The target is a Rab-GAP TBC domain-containing protein from Protostomia, possibly just one domain of it: MMGLLSNMLKTKDIDIYEHLKSQELHPQYYSFRSLTLLLSQEFSLPDVLRIWDSVFLDEQRFNFLIKICCSMILIQREAILENDFASNVKLLQNYPRIDINVVITYAVSLA

The starting design is a 65-residue minibinder: SMTRKEQIEAAIAKLRKKIPETDPDTEAYRTLMEALAAAEEARAGSEEGVQRLIALMLEALFLLN

Backbone model:
């Protein structure tokens, strides 16, 4: 689990991966809880109930949640590459308001 | 379609099923127990409890997988 997000970032956007690595900003350690908290603002309780059952029955459903987290990071590419460490921590901890359907569409396109 | 009360009860049932399957010396167990406490607050009518329940169940999913 902890390496999945970092490996996906490396595969999908090496520039973001190397930039965050150079800052010693590990998304899974510094911002993972913040990213899941942000996701909670976009999901309803029935959504979480459905996701809960699906993830324990199908590993691919959990990988999709990781794709969503990765997509949230990739969507902020320009800011992340421009920002220093402190600004990137703030960005991930206070993720800008977004239509969740934009994030889902991006995640589906990652394949 | 499920009422809010039914949704909260379903969440409690899922948490209570997972807790005995989880090593009590883990962060996942602590998070499951916090989620159960949030569900009790939600049952009592707290909207903040519902939001915390959602967040804690998502966090528990990542910790358990």
């Amino acid at each position: 689990m902890m390496g999945l997000l970092s490996n996906m970032l490396k595969t999908k956007d090496i520039d973001i991966y190397e930039h965050l690595k150079s800052q010693e900003l590990h998304p899974q350690y510094y911002s993972f809880r913040s990213l899941t908290l942000l996701l909670s603002q976009e999901f309803s309780l029935p959504d979480v109930l459905r996701i809960w059952d699906s993830v324990f029955l199908d590993e691919q459903r959990f990988n999709f949640l990781i794709k969503i987290c990765c997509s949230m990071i990739l969507i902020q590419r320009e800011a992340i590459l421009e920002n220093d460490f402190a600004s990137n921590v703030k960005l991930l901890q206070n993720y800008p308001r977004i239509d969740i359907n934009v994030v889902i569409t991006y995640a589906v396109s990652l394949a | 379609s499920m009422t809010r009360k039914e949704q909260i009860e379903a969440a409690i049932a899922k948490l209570r099923k997972k807790i005995p399957e989880t090593d009590p010396d883990t962060e996942a167990y602590r998070t499951l127990m916090e989620a159960l406490a949030a569900a009790e607050e939600a049952r009592a009518g707290s909207e903040e409890g519902v939001q915390r329940l959602i967040a804690l169940m998502l966090e528990a999913l990542f910790l358990l997988n």

The site is mostly helical and hydrophobic. The binder's first helix lies against target Leu45, Leu49 and Trp52, with a salt bridge to target Asp53. Its third helix runs from target Ser40 and Val48 to a pocket lined by target Phe32, Phe62, Leu65 and Cys69. Every structure and outcome here is computed, and none is measured in a lab.

Each design is made from the best one so far, called the working design, and compared with it. Residues belong to the binder unless marked as the target's.

Which is predicted to bind more strongly, the working design or one with tryptophan in place of Ala11, glutamine in place of Glu59 and tyrosine in place of Phe62?

Result: The working design, by far. The variant finds no reliable placement, so it has no contacts to read. Tryptophan may crowd target Leu45 and Leu49, or tyrosine's hydroxyl may suit the oily pocket poorly, but neither is tested alone.

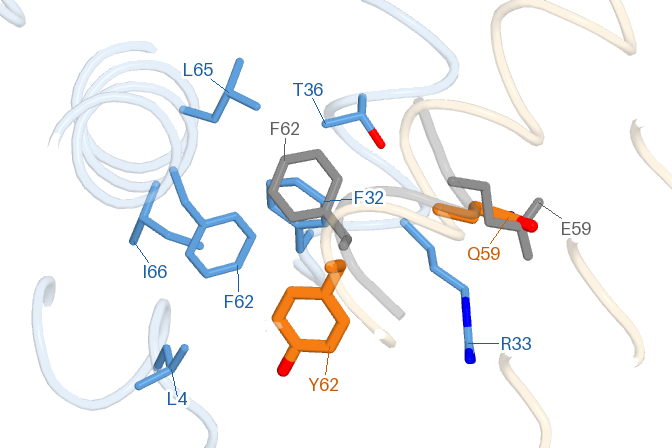
Tyr62 and Gln59 near target Phe32, Arg33, Thr36 and Leu65, with old side chains gray, new ones orange and target residues blue. Each close-up shows one of several predicted models, with close polar atoms joined by dashes; the text goes by what most predictions agree on, which may be fewer bonds.

Is predicted binding weaker with tyrosine in place of both Gln7 and Lys18, and methionine in place of Phe62?

Result: Yes, it is weaker. Both tyrosines keep the old contacts, and Tyr7 adds target Leu49. But where Phe62 fills the pocket, Met62 touches only target Leu65, making it the likeliest cause.

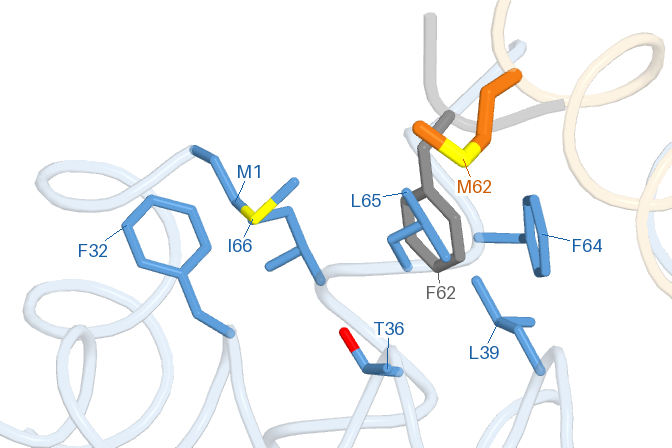
Methionine in place of Phe62, near target Phe32, Thr36 and Leu65.

Is the interaction likely to be reinforced by lysine in place of Ala11, aspartate in place of Glu34 and aspartate in place of Phe62?

Result: No, it is likely undermined severely, and no dependable complex emerges. Glu34 has no lasting target contact, so suspicion falls on the new charges at 11 and 62, where the surroundings are hydrophobic.

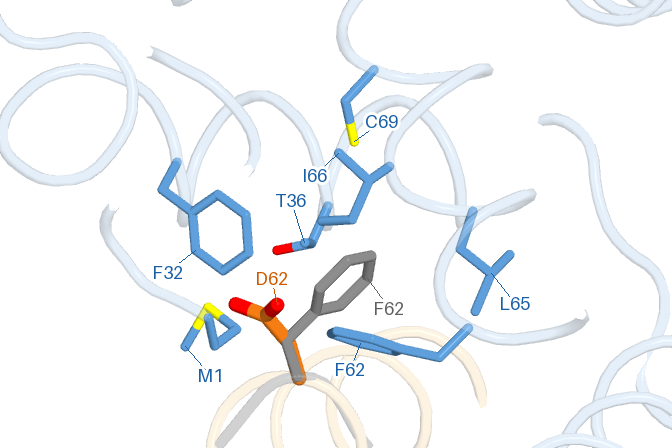
Aspartate in place of Phe62, overlaid on the earlier pose, near target Phe32, Phe62 and Leu65.

Does arginine in place of Lys14 give better predicted affinity?

Result: No, about equal, and the working design stays. Either side chain lies against target Leu49 and Trp52 and ends in a positive charge that pairs with target Asp53.

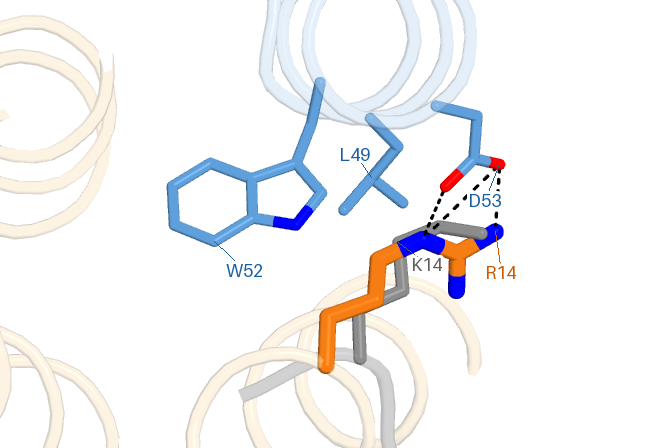
Arginine in place of Lys14, beside target Leu49, Trp52 and Asp53.

What happens to modelled binding with lysine in place of Ile54 and arginine in place of Ala55?

Result: It goes up, and this becomes the working design. Lys54 keeps isoleucine's packing, including target Leu45 and Val48, and adds hydrogen bonds to the backbone of target Ser40 and Phe43. Arg55 reaches target Leu37, though it sits near the like charge of target Arg33. Either substitution could contribute.

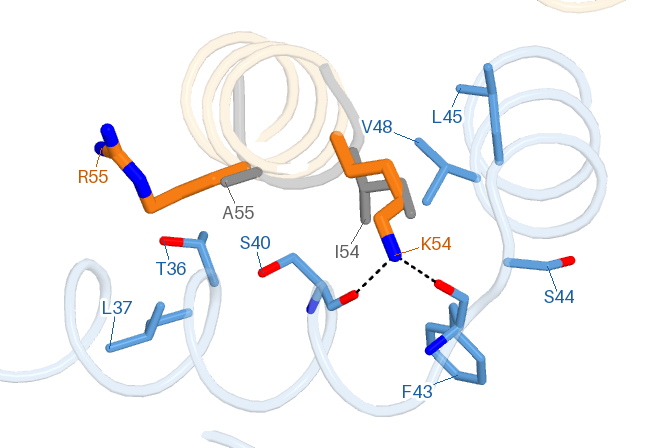
Lys54 and Arg55 among target Leu37, Ser40, Phe43, Leu45 and Val48.

Which is expected to bind more strongly, the working design or one with valine in place of Ala11, arginine in place of Lys14 and serine in place of Ala60?

Result: The variant appears stronger, and all three substitutions carry forward. Val11 rests on target Leu45 and Leu49, where alanine only grazes the latter. Ser60 trades packing for a hydrogen bond to target Trp52, which the backbone of Met57 now bonds to as well. Arg14 made no difference alone, so the other two are likelier contributors.

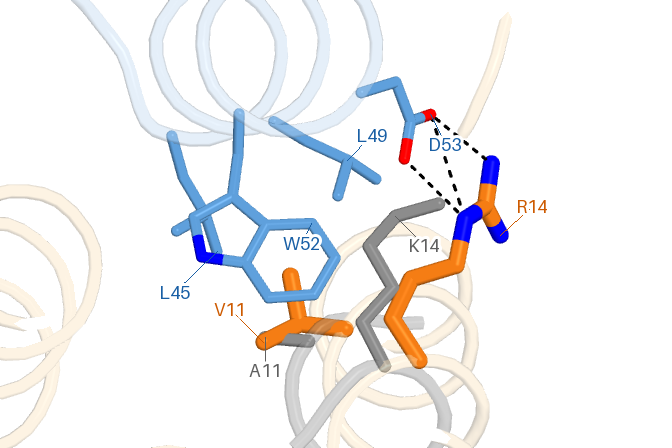
Val11 and Arg14 against target Leu45, Leu49, Trp52 and Asp53.

Would methionine in place of Lys54 make this a weaker binder in the prediction?

Result: Yes, weaker. Methionine still covers target Leu45 and Val48 but loses the hydrogen bonds to the backbone of target Ser40 and Phe43. This suggests that lysine's amino tip matters.

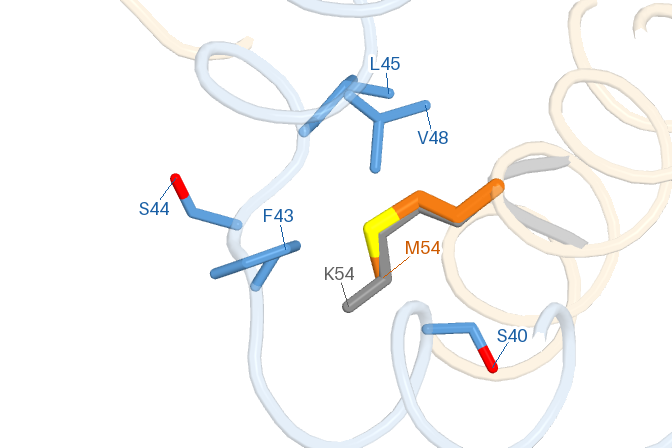
Methionine in place of Lys54, near target Ser40, Phe43, Leu45 and Val48.

Is tyrosine in place of Ile8 likely to strengthen the interaction?

Result: No, it likely weakens it greatly. Tyrosine presses on target Leu45, which isoleucine only brushes, but the binder shifts. Leu53 loses target Leu45, and Lys54 its bond to target Ser40. The larger ring seems to gain its contact at the expense of the overall fit.

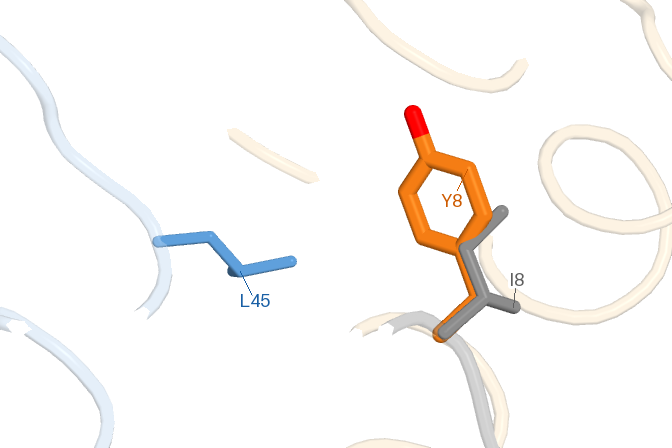
Tyrosine in place of Ile8 beside target Leu45, with the old binder overlaid on the new pose.

Does computed affinity improve with lysine in place of Arg14, isoleucine in place of Leu58 and methionine in place of Phe62?

Result: No, it is poorer. Lys14 keeps the salt bridge but leaves target Trp52, and Ile58 keeps leucine's partners. Met62 stays in the pocket, swapping target Cys69 for Leu35. A flexible chain may fill it less well than a ring, though the contacts single out no cause.

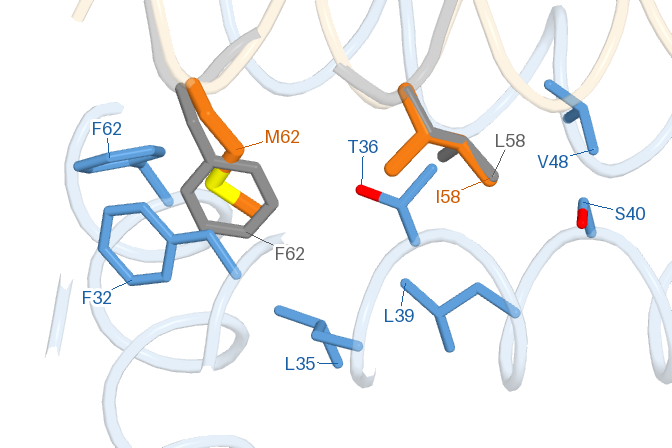
Met62 and Ile58 near target Phe32, Leu35, Leu39 and Val48.

How does predicted binding respond to methionine in place of Leu53 and glutamine in place of Leu64?

Result: It drops sharply. The new residues still touch target Leu45 and Phe56 respectively, while Met57 loses target Leu49. Polar glutamine may be a poor cover for an aromatic ring, but the contacts hardly explain so large a fall.

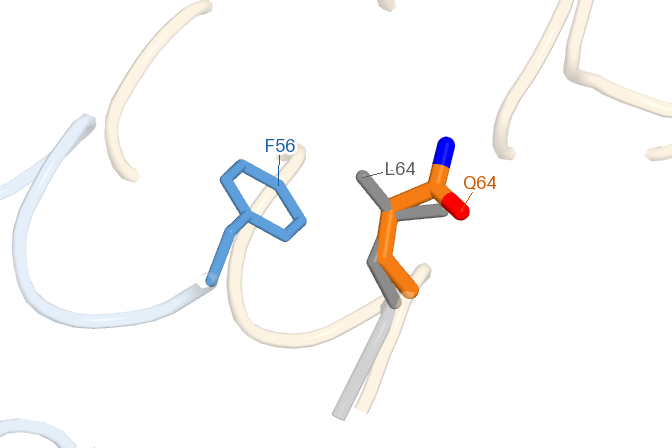
Glutamine in place of Leu64, beside target Phe56.

Rank tyrosine in place of Leu61 against the working design: which is predicted to bind more strongly?

Result: The working design, by a wide margin. Leucine nestles among target Trp52, Val55 and Phe56. Tyrosine leaves target Phe56 and reaches target Ile51, Phe62 and Leu65, while the binder's Phe62 loses its contact with the target's Phe62. The ring probably crowds its neighbor.

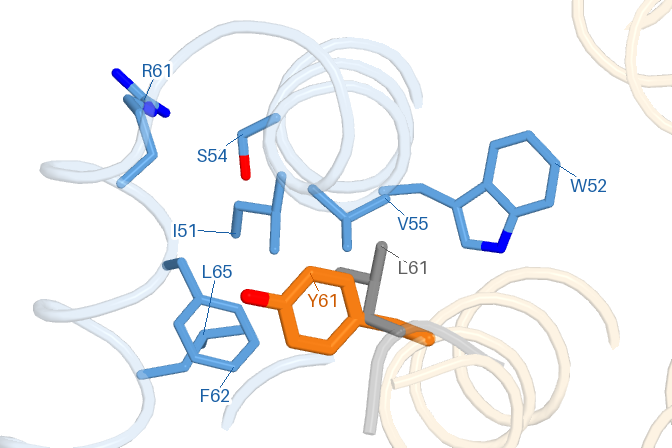
Tyrosine in place of Leu61, among target Ile51, Trp52, Val55 and Phe62.

Is binding expected to weaken with valine in place of Leu53 and methionine in place of Leu58?

Result: Yes, and greatly. The shorter valine scarcely reaches target Leu45, and Met58 gives up target Leu39 and Ser40 for Ile51. Both hydrogen bonds to target Trp52 also vanish, suggesting that the third helix sits less snugly.

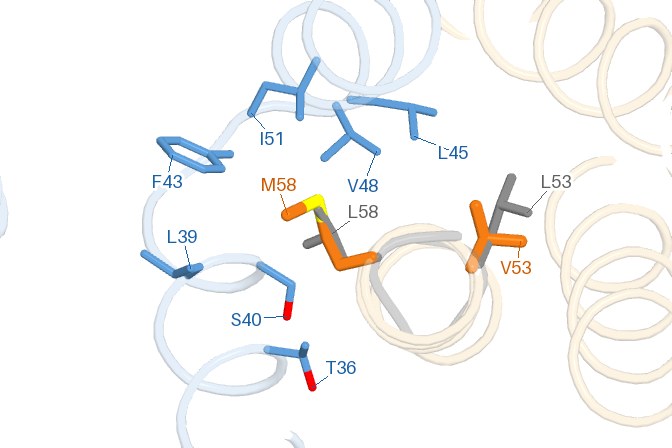
Met58 and Val53 near target Leu39, Leu45, Val48 and Ile51.

Is the interaction likely to be reinforced by glutamate in place of Arg55?

Result: Yes, likely reinforced, and this becomes the working design. Glutamate keeps the contact with target Leu37 and forms a salt bridge with target Arg33, plausibly turning repulsion into attraction. Gln51 also gains a hydrogen bond to target Ser40.

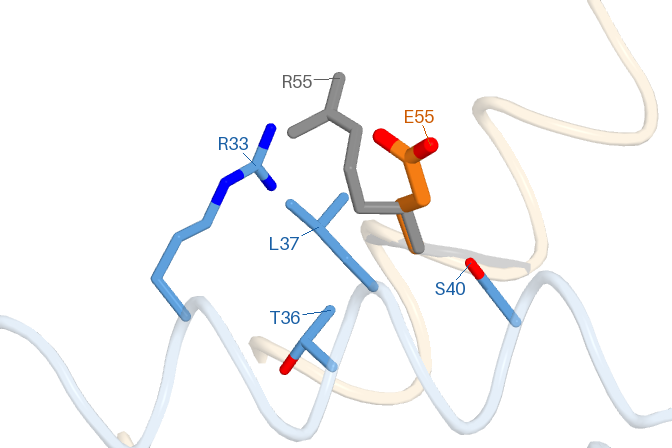
Glutamate in place of Arg55, near target Arg33, Leu37 and Ser40.

Do isoleucine in place of Lys54 and tyrosine in place of Asn65 give better predicted affinity?

Result: No, far poorer. Isoleucine keeps the packing but cannot make lysine's hydrogen bonds, and Glu55 loses its salt bridge. Tyr65 touches target Phe62 just as asparagine does, and its share of the loss is unclear.

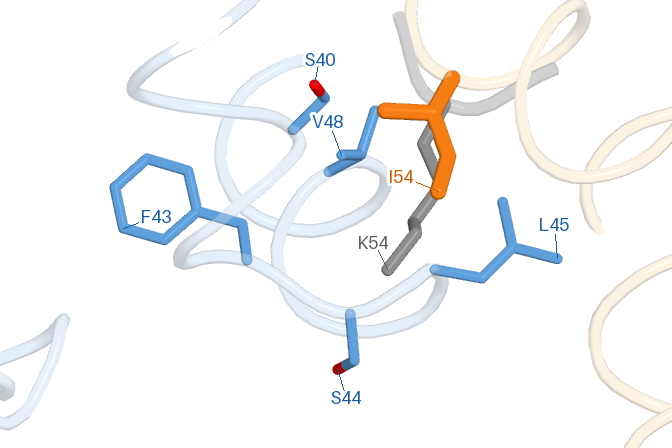
Isoleucine in place of Lys54, near target Ser40, Phe43, Leu45 and Val48.

What happens to modelled binding with methionine in place of Arg14?

Result: It goes down. Methionine still lies on target Leu49 and Trp52 but cannot form the salt bridge to target Asp53. Since lysine and arginine proved interchangeable earlier, positive charge seems to be the useful feature.

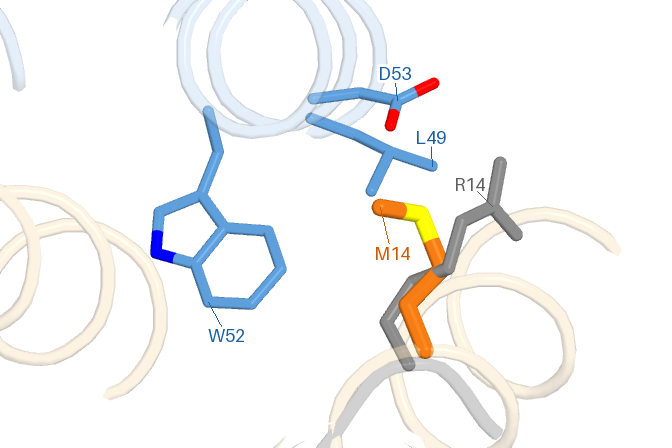
Methionine in place of Arg14, beside target Leu49, Trp52 and Asp53.

Which is predicted to hold the target more tightly, the working design or one with asparagine in place of Arg14, lysine in place of Glu59 and arginine in place of Phe62?

Result: The working design, by far; the variant has no trustworthy pose. Each substitution is suspect: Asn14 removes the charge facing target Asp53, Lys59 puts a positive charge near target Arg33, and Arg62 brings one to the hydrophobic pocket.

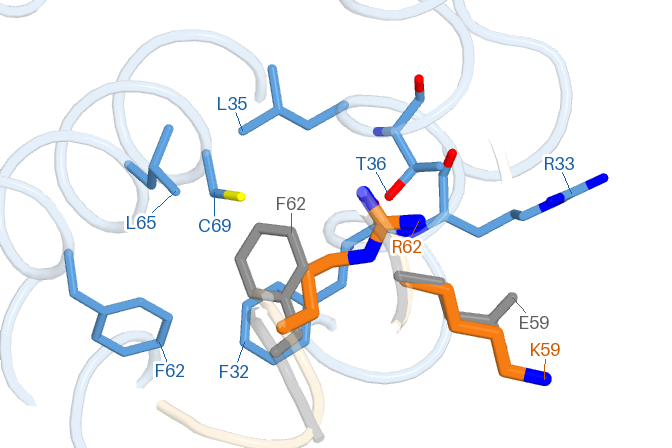
Arg62 and Lys59, overlaid on the earlier pose, near target Phe32, Arg33 and Leu65.

With Glu55 present, does tyrosine in place of Leu61 weaken predicted binding?

Result: Yes, greatly. Tyrosine again leaves target Phe56, the binder's Phe62 loses target Phe62 and Cys69, and the Glu55 salt bridge breaks. The repeat supports the idea that the ring is too bulky here.

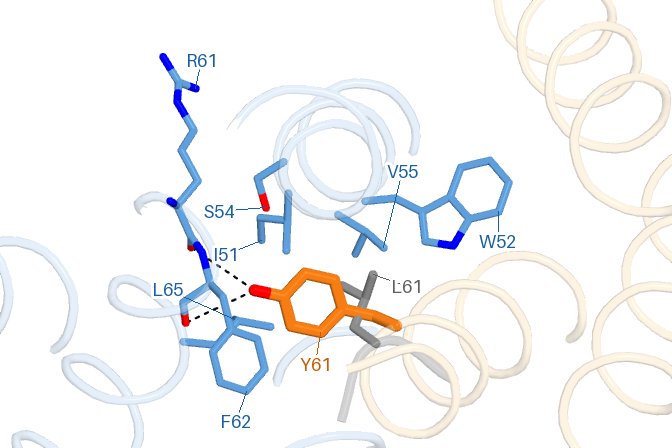
Tyrosine in place of Leu61, among target Trp52, Val55, Phe62 and Leu65.

Are threonine in place of Ala10, glutamate in place of Lys54 and isoleucine in place of Leu64 likely to strengthen the interaction?

Result: No, they likely weaken it a great deal. Thr10 gains packing on target Leu49 and Ile64 keeps target Phe56, but Arg14 slips off target Leu49 and Trp52. Glu54 bonds to the backbone of target Leu45 instead of Ser40 and Phe43, probably because it cannot donate hydrogen bonds as lysine does.

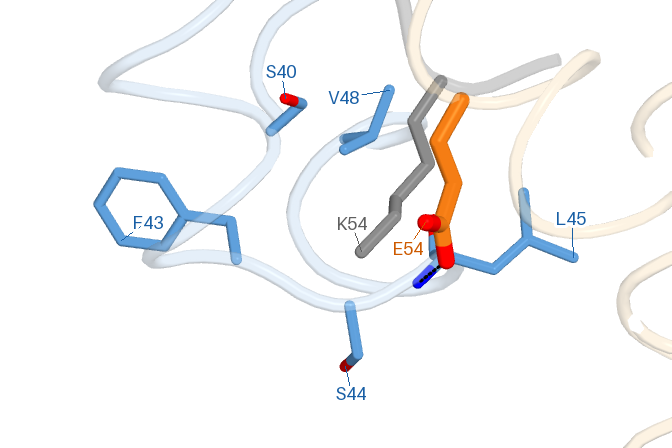
Glutamate in place of Lys54, near target Ser40, Phe43 and Leu45.

The best design overall carries Val11, Arg14, Lys54, Glu55 and Ser60. It is predicted to bind far better than the start, through a confidently modelled interface: SMTRKEQIEAVIARLRKKIPETDPDTEAYRTLMEALAAAEEARAGSEEGVQRLKELMLESLFLLN

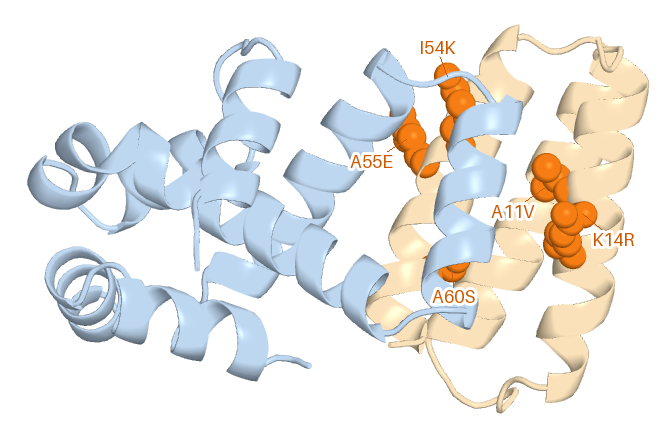
The final complex, with the target pale blue, the binder pale orange and the side chains that differ from the start as orange spheres.

The predictions favor a closely fitted hydrophobic core on the third helix: phenylalanine at 62 in the pocket, leucine at 61 against target Trp52, Val55 and Phe56, and Met57 with leucines at 53, 58 and 64 alongside. Around it they favor specific polar partners: a positive charge at 14 for target Asp53, lysine at 54 for the backbone of target Ser40 and Phe43, and glutamate at 55 for target Arg33. Valine at 11 and serine at 60 appear useful, though neither is tested alone.

They disfavor tyrosine at 8 or 61 and methionine at 14 or 54. Every design that replaces Phe62 also fares worse, especially those with a polar or charged residue there, although other substitutions always come with it.